# Changing an antibody interface with the RNA polymerase alpha C-terminal domain

The starting design is an antibody Fv that sets loops from both chains against a largely helical face of its target, an RNA polymerase alpha subunit C-terminal domain-containing protein. Every structure and binding effect described here is computed, not measured.

Target: MRATLTREELFLLRTPVGNLPASRKLRRGCAQMGFRTLQEIMELGWGKLIHQQGFTYRWMNELTALLEQYQLLHLLQANPSADYR

Starting design: VH: EVQLQESGPSLVKPSQTLSLTCSVTGDSVSSKSWSWIRKFPGNKLEYMGYIGYFGSTYYHPSLKSRISITRDTSKNQHYLQLSSVTTEDTATYYCANTANGYWGEGTLVTVSA VL: DIVLTQSPATLSVTPGDSVSLSCRASQSILMLLHWYQQKSHESPRLLIKYARQSMSGIPSRFSGSGSGTDFTLSINSVETEDFGMYFCQQLAGRISTFGGGTKLEIK

Backbone model:
Amino acid sequence: MRATLTREELFLLRTPVGNLPASRKLRRGCAQMGFRTLQEIMELGWGKLIHQQGFTYRWMNELTALLEQYQLLHLLQANPSADYR
Amino acid sequence: EVQLQESGPSLVKPSQTLSLTCSVTGDSVSSKSWSWIRKFPGNKLEYMGYIGYFGSTYYHPSLKSRISITRDTSKNQHYLQLSSVTTEDTATYYCANTANGYWGEGTLVTVSA
Amino acid sequence: DIVLTQSPATLSVTPGDSVSLSCRASQSILMLLHWYQQKSHESPRLLIKYARQSMSGIPSRFSGSGSGTDFTLSINSVETEDFGMYFCQQLAGRISTFGGGTKLEIK
Repeated sequence: MRATLTREELFLLRTPVGNLPASRKLRRGCAQMGFRTLQEIMELGWGKLIHQQGFTYRWMNELTALLEQYQLLHLLQANPSADYR
Repeated sequence: EVQLQESGPSLVKPSQTLSLTCSVTGDSVSSKSWSWIRKFPGNKLEYMGYIGYFGSTYYHPSLKSRISITRDTSKNQHYLQLSSVTTEDTATYYCANTANGYWGEGTLVTVSA
Repeated sequence: DIVLTQSPATLSVTPGDSVSLSCRASQSILMLLHWYQQKSHESPRLLIKYARQSMSGIPSRFSGSGSGTDFTLSINSVETEDFGMYFCQQLAGRISTFGGGTKLEIK
């Protein structure tokens, strides 16, 4: 199902992870895998994300905690990569 | 320490609007998203909706025509309004932030003629 | 509409027994599931987040497992304070849903 993004969701997805209240583990994993924004992670999608070099479930737990804080978890499940630019 | 407390009437007549307040202490109401959840007799939980970090609202489809969630940052409160209630809206109402496991004590609201 | 089906509806056990509570999702929700305990006259208490991550202060006898559609909450050696309701919650939809609950009661 294609996700419909609100203005607020798009703003958060495009904000550099370094400017969000991300944990140290989340920031380090993003840097190691080459992700600057949440949007880049969502564009890759869950199926490819779990196979990224440097992926760990501990990093994923930190990612999901941040996404839940901002009510963005549904974008991970809804395969929203088709809606990003 | 974040604490949530529901307040409002315990008895509402059918066709009226149910109005509840959630008072937040230990955090700013504008710093998180906040949900309303109700528990029916028989222990069934229903996620009613939430007001997001930036103030956008999202509601359960079955309630969308009768629900409103709002907030007042100056009072550090958020609110539930549920219009046109029936006896089937009798439940314990909780305000919550489920991401952090924060739940209010809950308030029982009975809808009865 | 992601439906969570909890089974069994009731578990009657003696303290010291080990039990497993099931939560099944109508579609894959990855690991996006929380487990709660709710005792009489109390608010829900978050036990396990994201299927497997124990909350701080939760006794080690509680553990969660599963991903996709099948999830389990395990309680090793049930204690008297564990009796009550257990709910699962999915976080994969924009609007969350809960399972119907499992009542853990003394035999």

Heavy and light chain residues carry the prefixes H: and L:, and target residues have none. Numbering is sequential along each chain and follows no antibody scheme.

In the light chain, L:Leu30, L:Met31 and L:Leu32 cover a mostly hydrophobic patch that includes Trp46, Met60, Thr64, Leu73 and Leu76, while L:Arg94 forms a salt bridge with Glu9. In the heavy chain, H:Ser33 and H:Tyr50 meet Gln71, H:Tyr53 rests against Tyr70, and H:Phe54 lies on Glu8 and Leu12.

## Trial 1: L:leucine 30 to asparagine, L:glycine 93 to asparagine

Asparagine is placed at L:30 in CDR-L1 and L:93 in CDR-L3. The predicted outcome for binding is a large decline, so the starting design remains the current lead.

L:Leu30 lies against Trp46, Leu76 and Gln77, whereas L:Gly93 only grazes His74. A polar amide is probably a poor substitute for leucine here, but the variant has no reliable pose to confirm this.

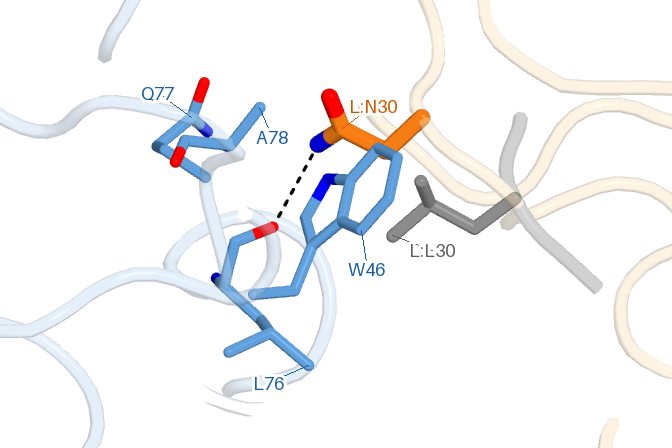
L:leucine 30 (gray) to asparagine (orange), with target residues Trp46, Leu76 and Gln77 in blue. Only one of the repeated predictions is pictured each time, with dashes for its possible hydrogen bonds; some don't hold up in repeat predictions, and the text doesn't count them.

## Trial 2: L:glutamine 53 to serine, L:arginine 94 to leucine

The variant with L:Ser53 and L:Leu94 is predicted to bind far less tightly than the current lead.

Leucine can reproduce neither arginine's salt bridge to Glu9 nor its hydrogen bond to His74. L:Gln53, in CDR-L2, only brushes Asn61, so losing arginine is the likelier cause, although the variant cannot be placed with confidence.

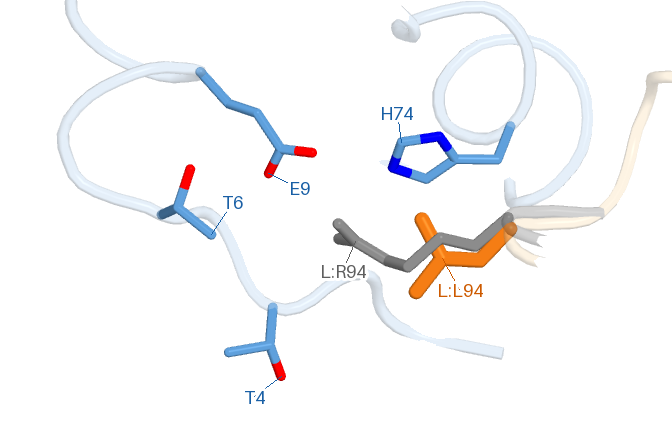
L:arginine 94 to leucine, overlaid on the earlier pose beside Glu9 and His74.

## Trial 3: H:serine 31 to histidine, L:glutamine 53 to serine

H:His31 is introduced with L:Ser53. Predicted affinity is roughly maintained, and the current lead stays.

Both serine and histidine at H:31 skim Gln69. L:Ser53 gains a hydrogen bond to Asn61, while packing against Glu68 and Gln77 diminishes elsewhere. Tolerance of this serine further implicates the arginine change in trial 2.

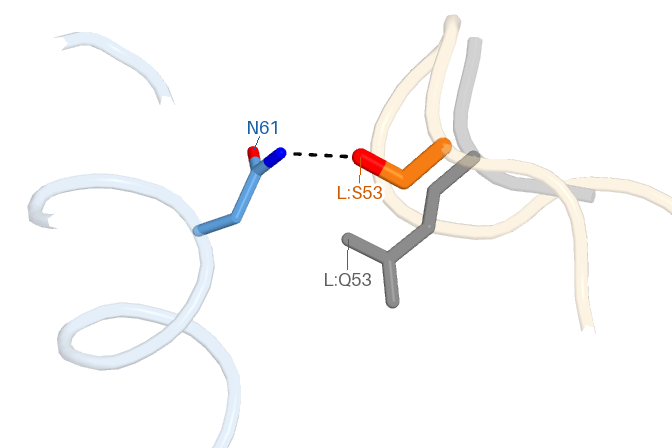
L:glutamine 53 to serine, beside Asn61.

## Trial 4: H:phenylalanine 54 to leucine, L:methionine 31 to phenylalanine

Set against the current lead, the variant with H:Leu54 and L:Phe31 has a large advantage in predicted binding. Both changes are carried forward.

L:Phe31 keeps methionine's contacts with Met60 and Thr64 and adds Trp46, a natural partner for an aromatic ring. In CDR-H2, H:Leu54 stays on Glu8 and trades Leu12 for Phe11, while backbone hydrogen bonds now link Glu8 to H:Tyr53, H:Leu54 and H:Ser56. Either change could supply the gain.

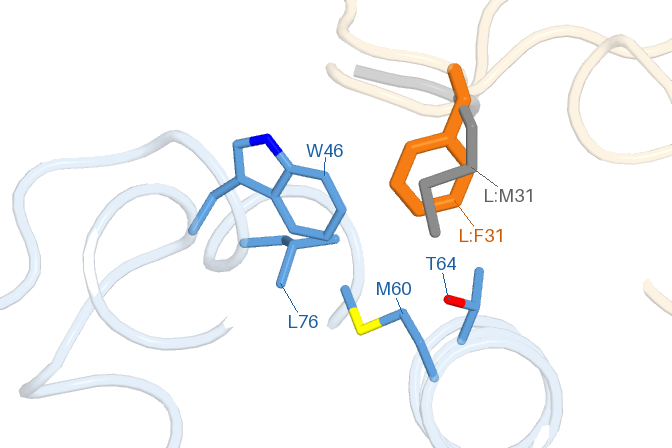
L:methionine 31 to phenylalanine, with Trp46, Met60 and Thr64.

## Trial 5: H:leucine 54 to alanine, L:glutamine 53 to serine

Side chains are shortened to give H:Ala54 and L:Ser53. The computed outcome is a steep decline in binding.

Alanine still touches Glu8 but no longer reaches Phe11, and the loop's backbone hydrogen bonds to Glu8 disappear. In the current lead, L:Gln53 hydrogen bonds to Asn61, which serine now hardly reaches. A change tolerated earlier may thus carry a cost in a new setting.

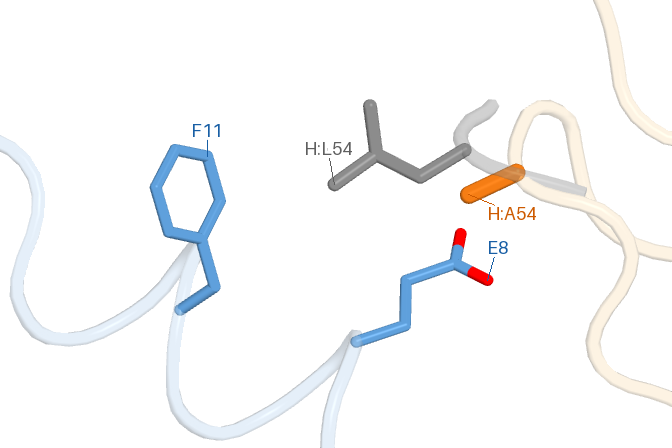
H:leucine 54 to alanine, with Glu8 and Phe11.

## Trial 6: H:glycine 52 to phenylalanine, L:glycine 93 to alanine

As modelled, the variant with H:Phe52 and L:Ala93 may well bind less tightly than the current lead.

Where glycine scarcely meets Glu8, the ring contacts Glu8, Leu12, Tyr70 and Gln71. However, H:Ser33 loses its hydrogen bonds to Gln69 and Gln71, and H:Tyr53 its bond to Glu8, suggesting that bulk displaces useful polar contacts. Position L:93 stays marginal to His74.

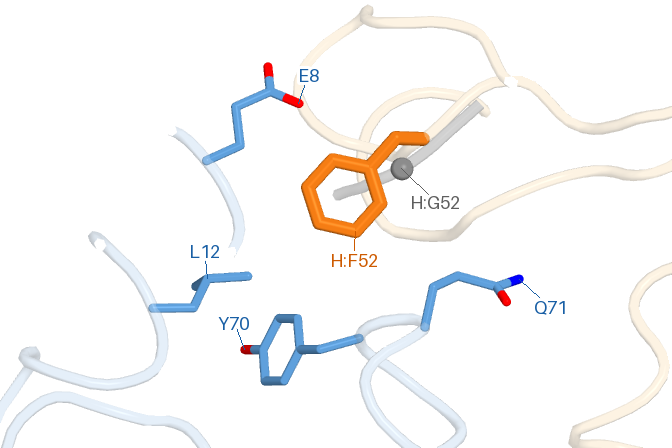
H:glycine 52 to phenylalanine, among Glu8, Leu12, Tyr70 and Gln71.

## Trial 7: H:serine 56 to asparagine, L:leucine 32 to tryptophan

H:Asn56 is introduced with L:Trp32. Predicted affinity improves, and this variant becomes the current lead.

Leucine touches only Leu73, but tryptophan spans Trp46, Met60, Leu73 and Leu76 and hydrogen bonds to Thr64. Its broad ring and NH donor appear to suit a hydrophobic patch with a hydroxyl at its edge.

The pose shifts, bringing L:Phe31 onto Tyr57 and L:Ser28 onto Trp46. CDR-H2 gives up hydrogen bonds to Glu8, and H:Asn56 only grazes Gln71. The contacts point to tryptophan, though its effect is not isolated.

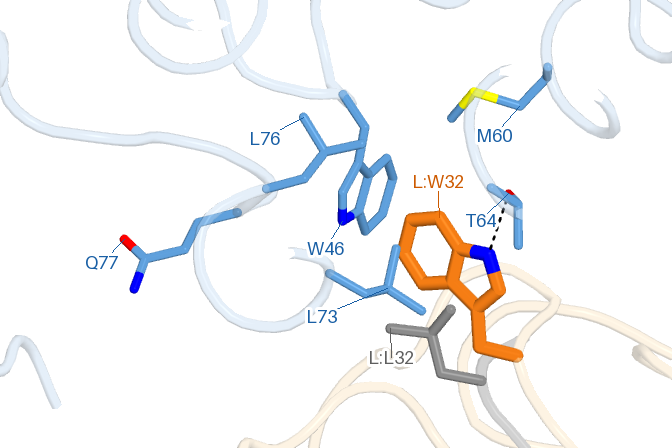
L:leucine 32 to tryptophan, with Trp46, Met60, Thr64, Leu73 and Leu76.

## Trial 8: L:tryptophan 32 to leucine, L:leucine 91 to valine

When L:Leu32 with L:Val91 is compared with the current lead, the predicted binding advantage goes to the lead.

Position L:32 retreats to Leu73 alone, and the pose shifts again. Valine sits more closely on Glu68 and Leu73 than L:Leu91 does, but apparently cannot compensate.

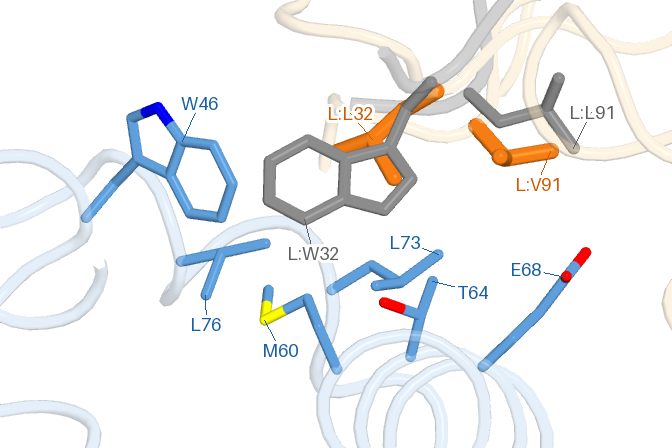
L:tryptophan 32 to leucine and L:leucine 91 to valine, with Trp46, Met60, Glu68 and Leu73.

## Trial 9: H:tyrosine 53 to tryptophan, L:leucine 91 to asparagine

The binder receives H:Trp53 and L:Asn91. The expected outcome for binding is a decline.

Tryptophan keeps tyrosine's contact with Tyr70 but lacks the backbone hydrogen bond to Gln71. Asparagine, like leucine, hardly reaches Glu68 and Leu73. The lost bond or the added polarity may outweigh new light chain hydrogen bonds to Glu68 and His74.

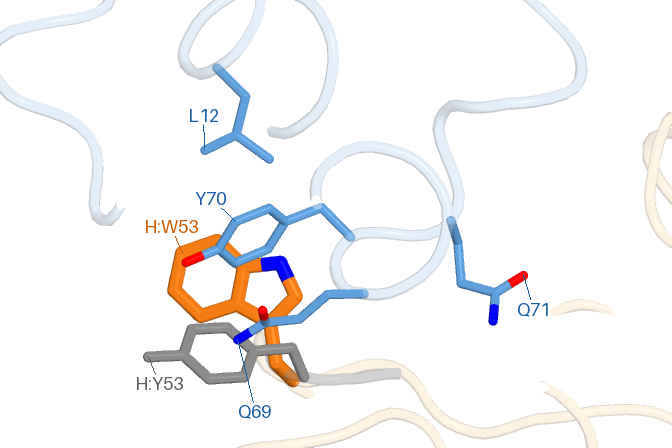
H:tyrosine 53 to tryptophan, beside Tyr70 and Gln71.

## Trial 10: L:glutamine 53 to threonine, L:glycine 93 to serine

The variant with L:Thr53 and L:Ser93 is expected to bind less tightly than the current lead.

Threonine loses a faint contact with Asn61, serine skims His74 as glycine does, and L:Arg94 gains a hydrogen bond to His74. These contacts do not explain the decline.

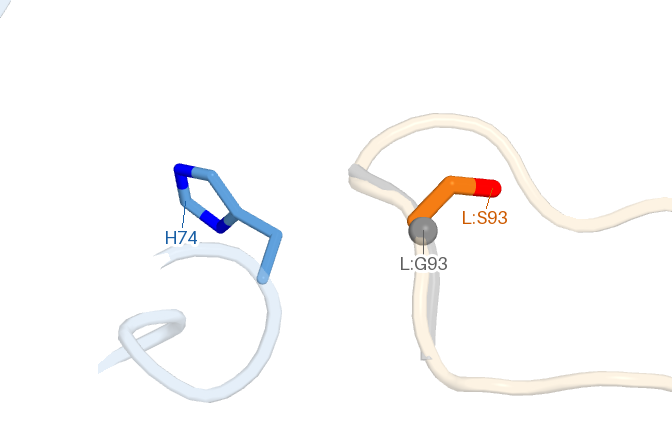
L:glycine 93 to serine, beside His74.

## Trial 11: H:alanine 99 to leucine, L:tryptophan 32 to tyrosine

H:Leu99 is paired with L:Tyr32. Predicted affinity worsens sharply.

No dependable pose emerges. Tyrosine may cover the hydrophobic patch less fully than tryptophan, or leucine may crowd the spot where H:Ala99, in CDR-H3, meets Glu68.

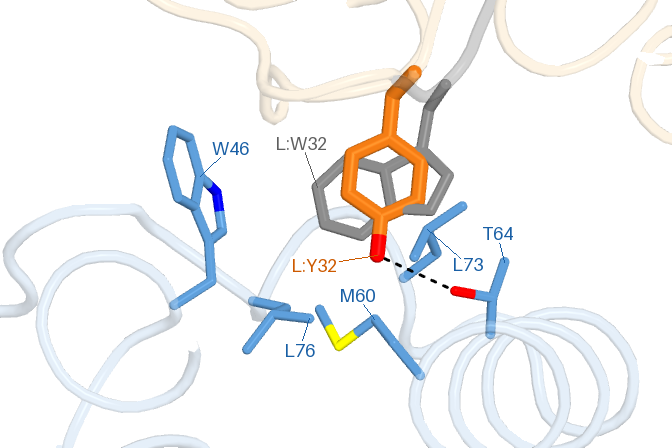
L:tryptophan 32 to tyrosine, with Trp46, Met60, Thr64 and Leu73.

## Trial 12: H:glycine 52 to glutamine, L:tryptophan 32 to phenylalanine

Against H:Gln52 with L:Phe32, the current lead holds a large advantage in computed binding.

Phenylalanine is smaller than tryptophan and cannot donate the hydrogen bond to Thr64, while glutamine adds bulk where glycine just reaches Gln71. Either could matter, and the variant's placement is too uncertain to tell.

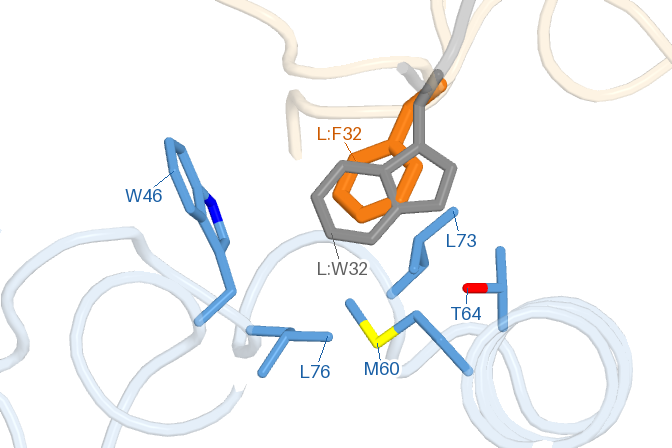
L:tryptophan 32 to phenylalanine, with Trp46, Met60, Thr64 and Leu76.

## Trial 13: H:asparagine 56 to glutamine, L:serine 28 to glycine

The binder receives H:Gln56 and L:Gly28. The predicted outcome is an improvement in binding, and both changes are kept.

Glutamine, longer by a methylene group, hydrogen bonds to Gln71, which asparagine only brushes. Glycine gives up most of serine's contact with Trp46. The extra reach is a plausible explanation, though glycine may also help CDR-L1 settle.

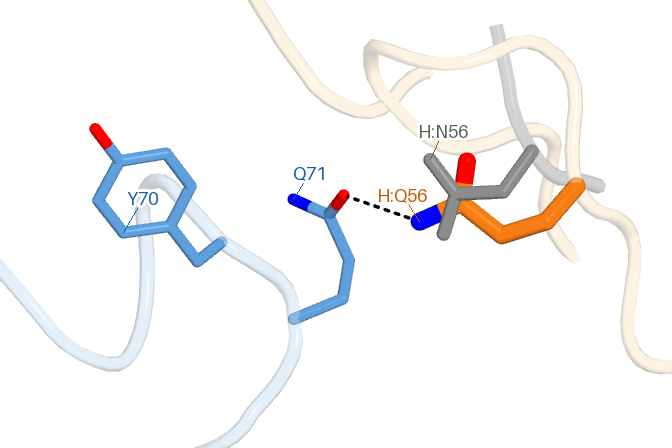
H:asparagine 56 to glutamine, with Tyr70 and Gln71.

## Trial 14: L:leucine 30 to glycine, L:alanine 92 to glycine

The variant with L:Gly30 and L:Gly92 is predicted to bind far less tightly than the current lead.

L:Leu30 now lies against Trp46, Ile50 and Met60, and glycine retains only a trace of the Trp46 contact. L:Phe31 also leaves Tyr57. L:Ala92 has little contact to lose, so the uncovered hydrophobic surface is the likelier cause, perhaps compounded by looser loops.

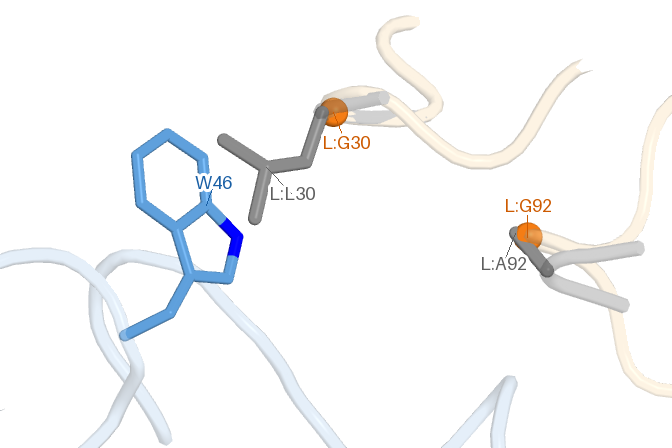
L:leucine 30 to glycine and L:alanine 92 to glycine, with Trp46 and the earlier binder overlaid on the new pose.

## Trial 15: H:serine 33 to aspartate, L:leucine 30 to valine

H:Asp33 is introduced with L:Val30. Computed affinity worsens greatly.

Valine is hydrophobic but may be too short to bridge Trp46, Ile50 and Met60. Aspartate puts a charge where serine, in CDR-H1, fits against Gln71. Without a trustworthy pose, both explanations remain tentative.

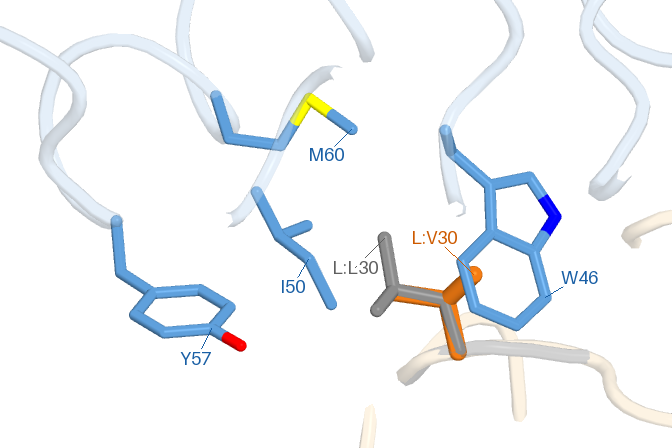
L:leucine 30 to valine, overlaid on the earlier pose with Trp46, Ile50 and Met60.

## Trial 16: L:phenylalanine 31 to tyrosine, L:tryptophan 32 to leucine

Comparing L:Tyr31 plus L:Leu32 with the current lead gives the predicted binding advantage to the lead.

Tyrosine trades Tyr57 for Trp46 and takes over the hydrogen bond to Thr64, but leucine again reaches only Leu73. The pose shifts, and H:Tyr53 and H:Gln56 lose their bonds to Gln71. Bonding to Thr64 from next door seems insufficient to replace tryptophan.

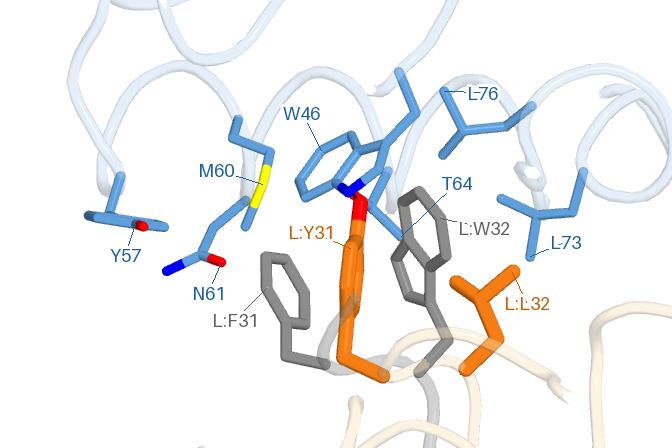
L:phenylalanine 31 to tyrosine and L:tryptophan 32 to leucine, with Trp46, Tyr57, Thr64 and Leu73.

## Trial 17: H:tyrosine 53 to aspartate, L:tryptophan 32 to tyrosine

The binder receives H:Asp53 and L:Tyr32. The modelled outcome is a large decline in binding.

Aspartate removes the ring that rests on Tyr70, while tyrosine shrinks the one covering the hydrophobic patch. Both chains may lose their hold, but no convincing pose is available to show it.

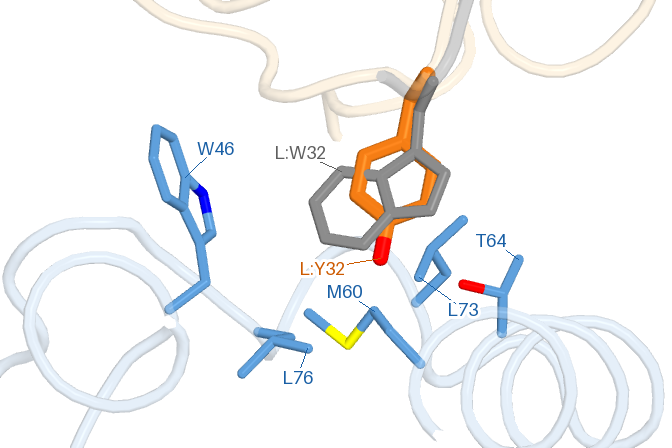
L:tryptophan 32 to tyrosine, overlaid on the earlier pose with Trp46, Met60 and Thr64.

## The changes carried forward

The best design comes from trial 13 and is predicted to bind far better than the start. Its net changes are H:phenylalanine 54 to leucine, H:serine 56 to glutamine, L:serine 28 to glycine, L:methionine 31 to phenylalanine and L:leucine 32 to tryptophan. Its interface is modelled with confidence.

Final design: VH: EVQLQESGPSLVKPSQTLSLTCSVTGDSVSSKSWSWIRKFPGNKLEYMGYIGYLGQTYYHPSLKSRISITRDTSKNQHYLQLSSVTTEDTATYYCANTANGYWGEGTLVTVSA VL: DIVLTQSPATLSVTPGDSVSLSCRASQGILFWLHWYQQKSHESPRLLIKYARQSMSGIPSRFSGSGSGTDFTLSINSVETEDFGMYFCQQLAGRISTFGGGTKLEIK

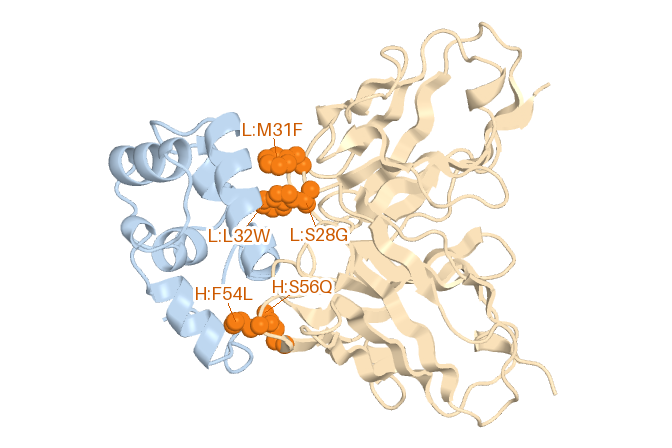
The final complex, with the target pale blue, the binder pale orange and changed side chains as orange spheres.

## What this target wants from a binder

The predictions favor large hydrophobic side chains in CDR-L1: L:Leu30 on Trp46 and Ile50, L:Phe31 on Tyr57 and Met60, and L:Trp32 reaching across to Leu73 and Leu76 while hydrogen bonding to Thr64. Around this core, they favor H:Tyr53 against Tyr70, H:Leu54 beside Glu8, an amide at H:56 long enough to reach Gln71, and the positive charge of L:Arg94 opposite Glu9.

They disfavor shrinking L:Leu30, L:Trp32 or H:Leu54, removing that arginine, and adding side chains at H:Gly52 or L:Gly93. Because the changes come in pairs, each preference is an inference, best supported at L:30 and L:32, where several different replacements point the same way.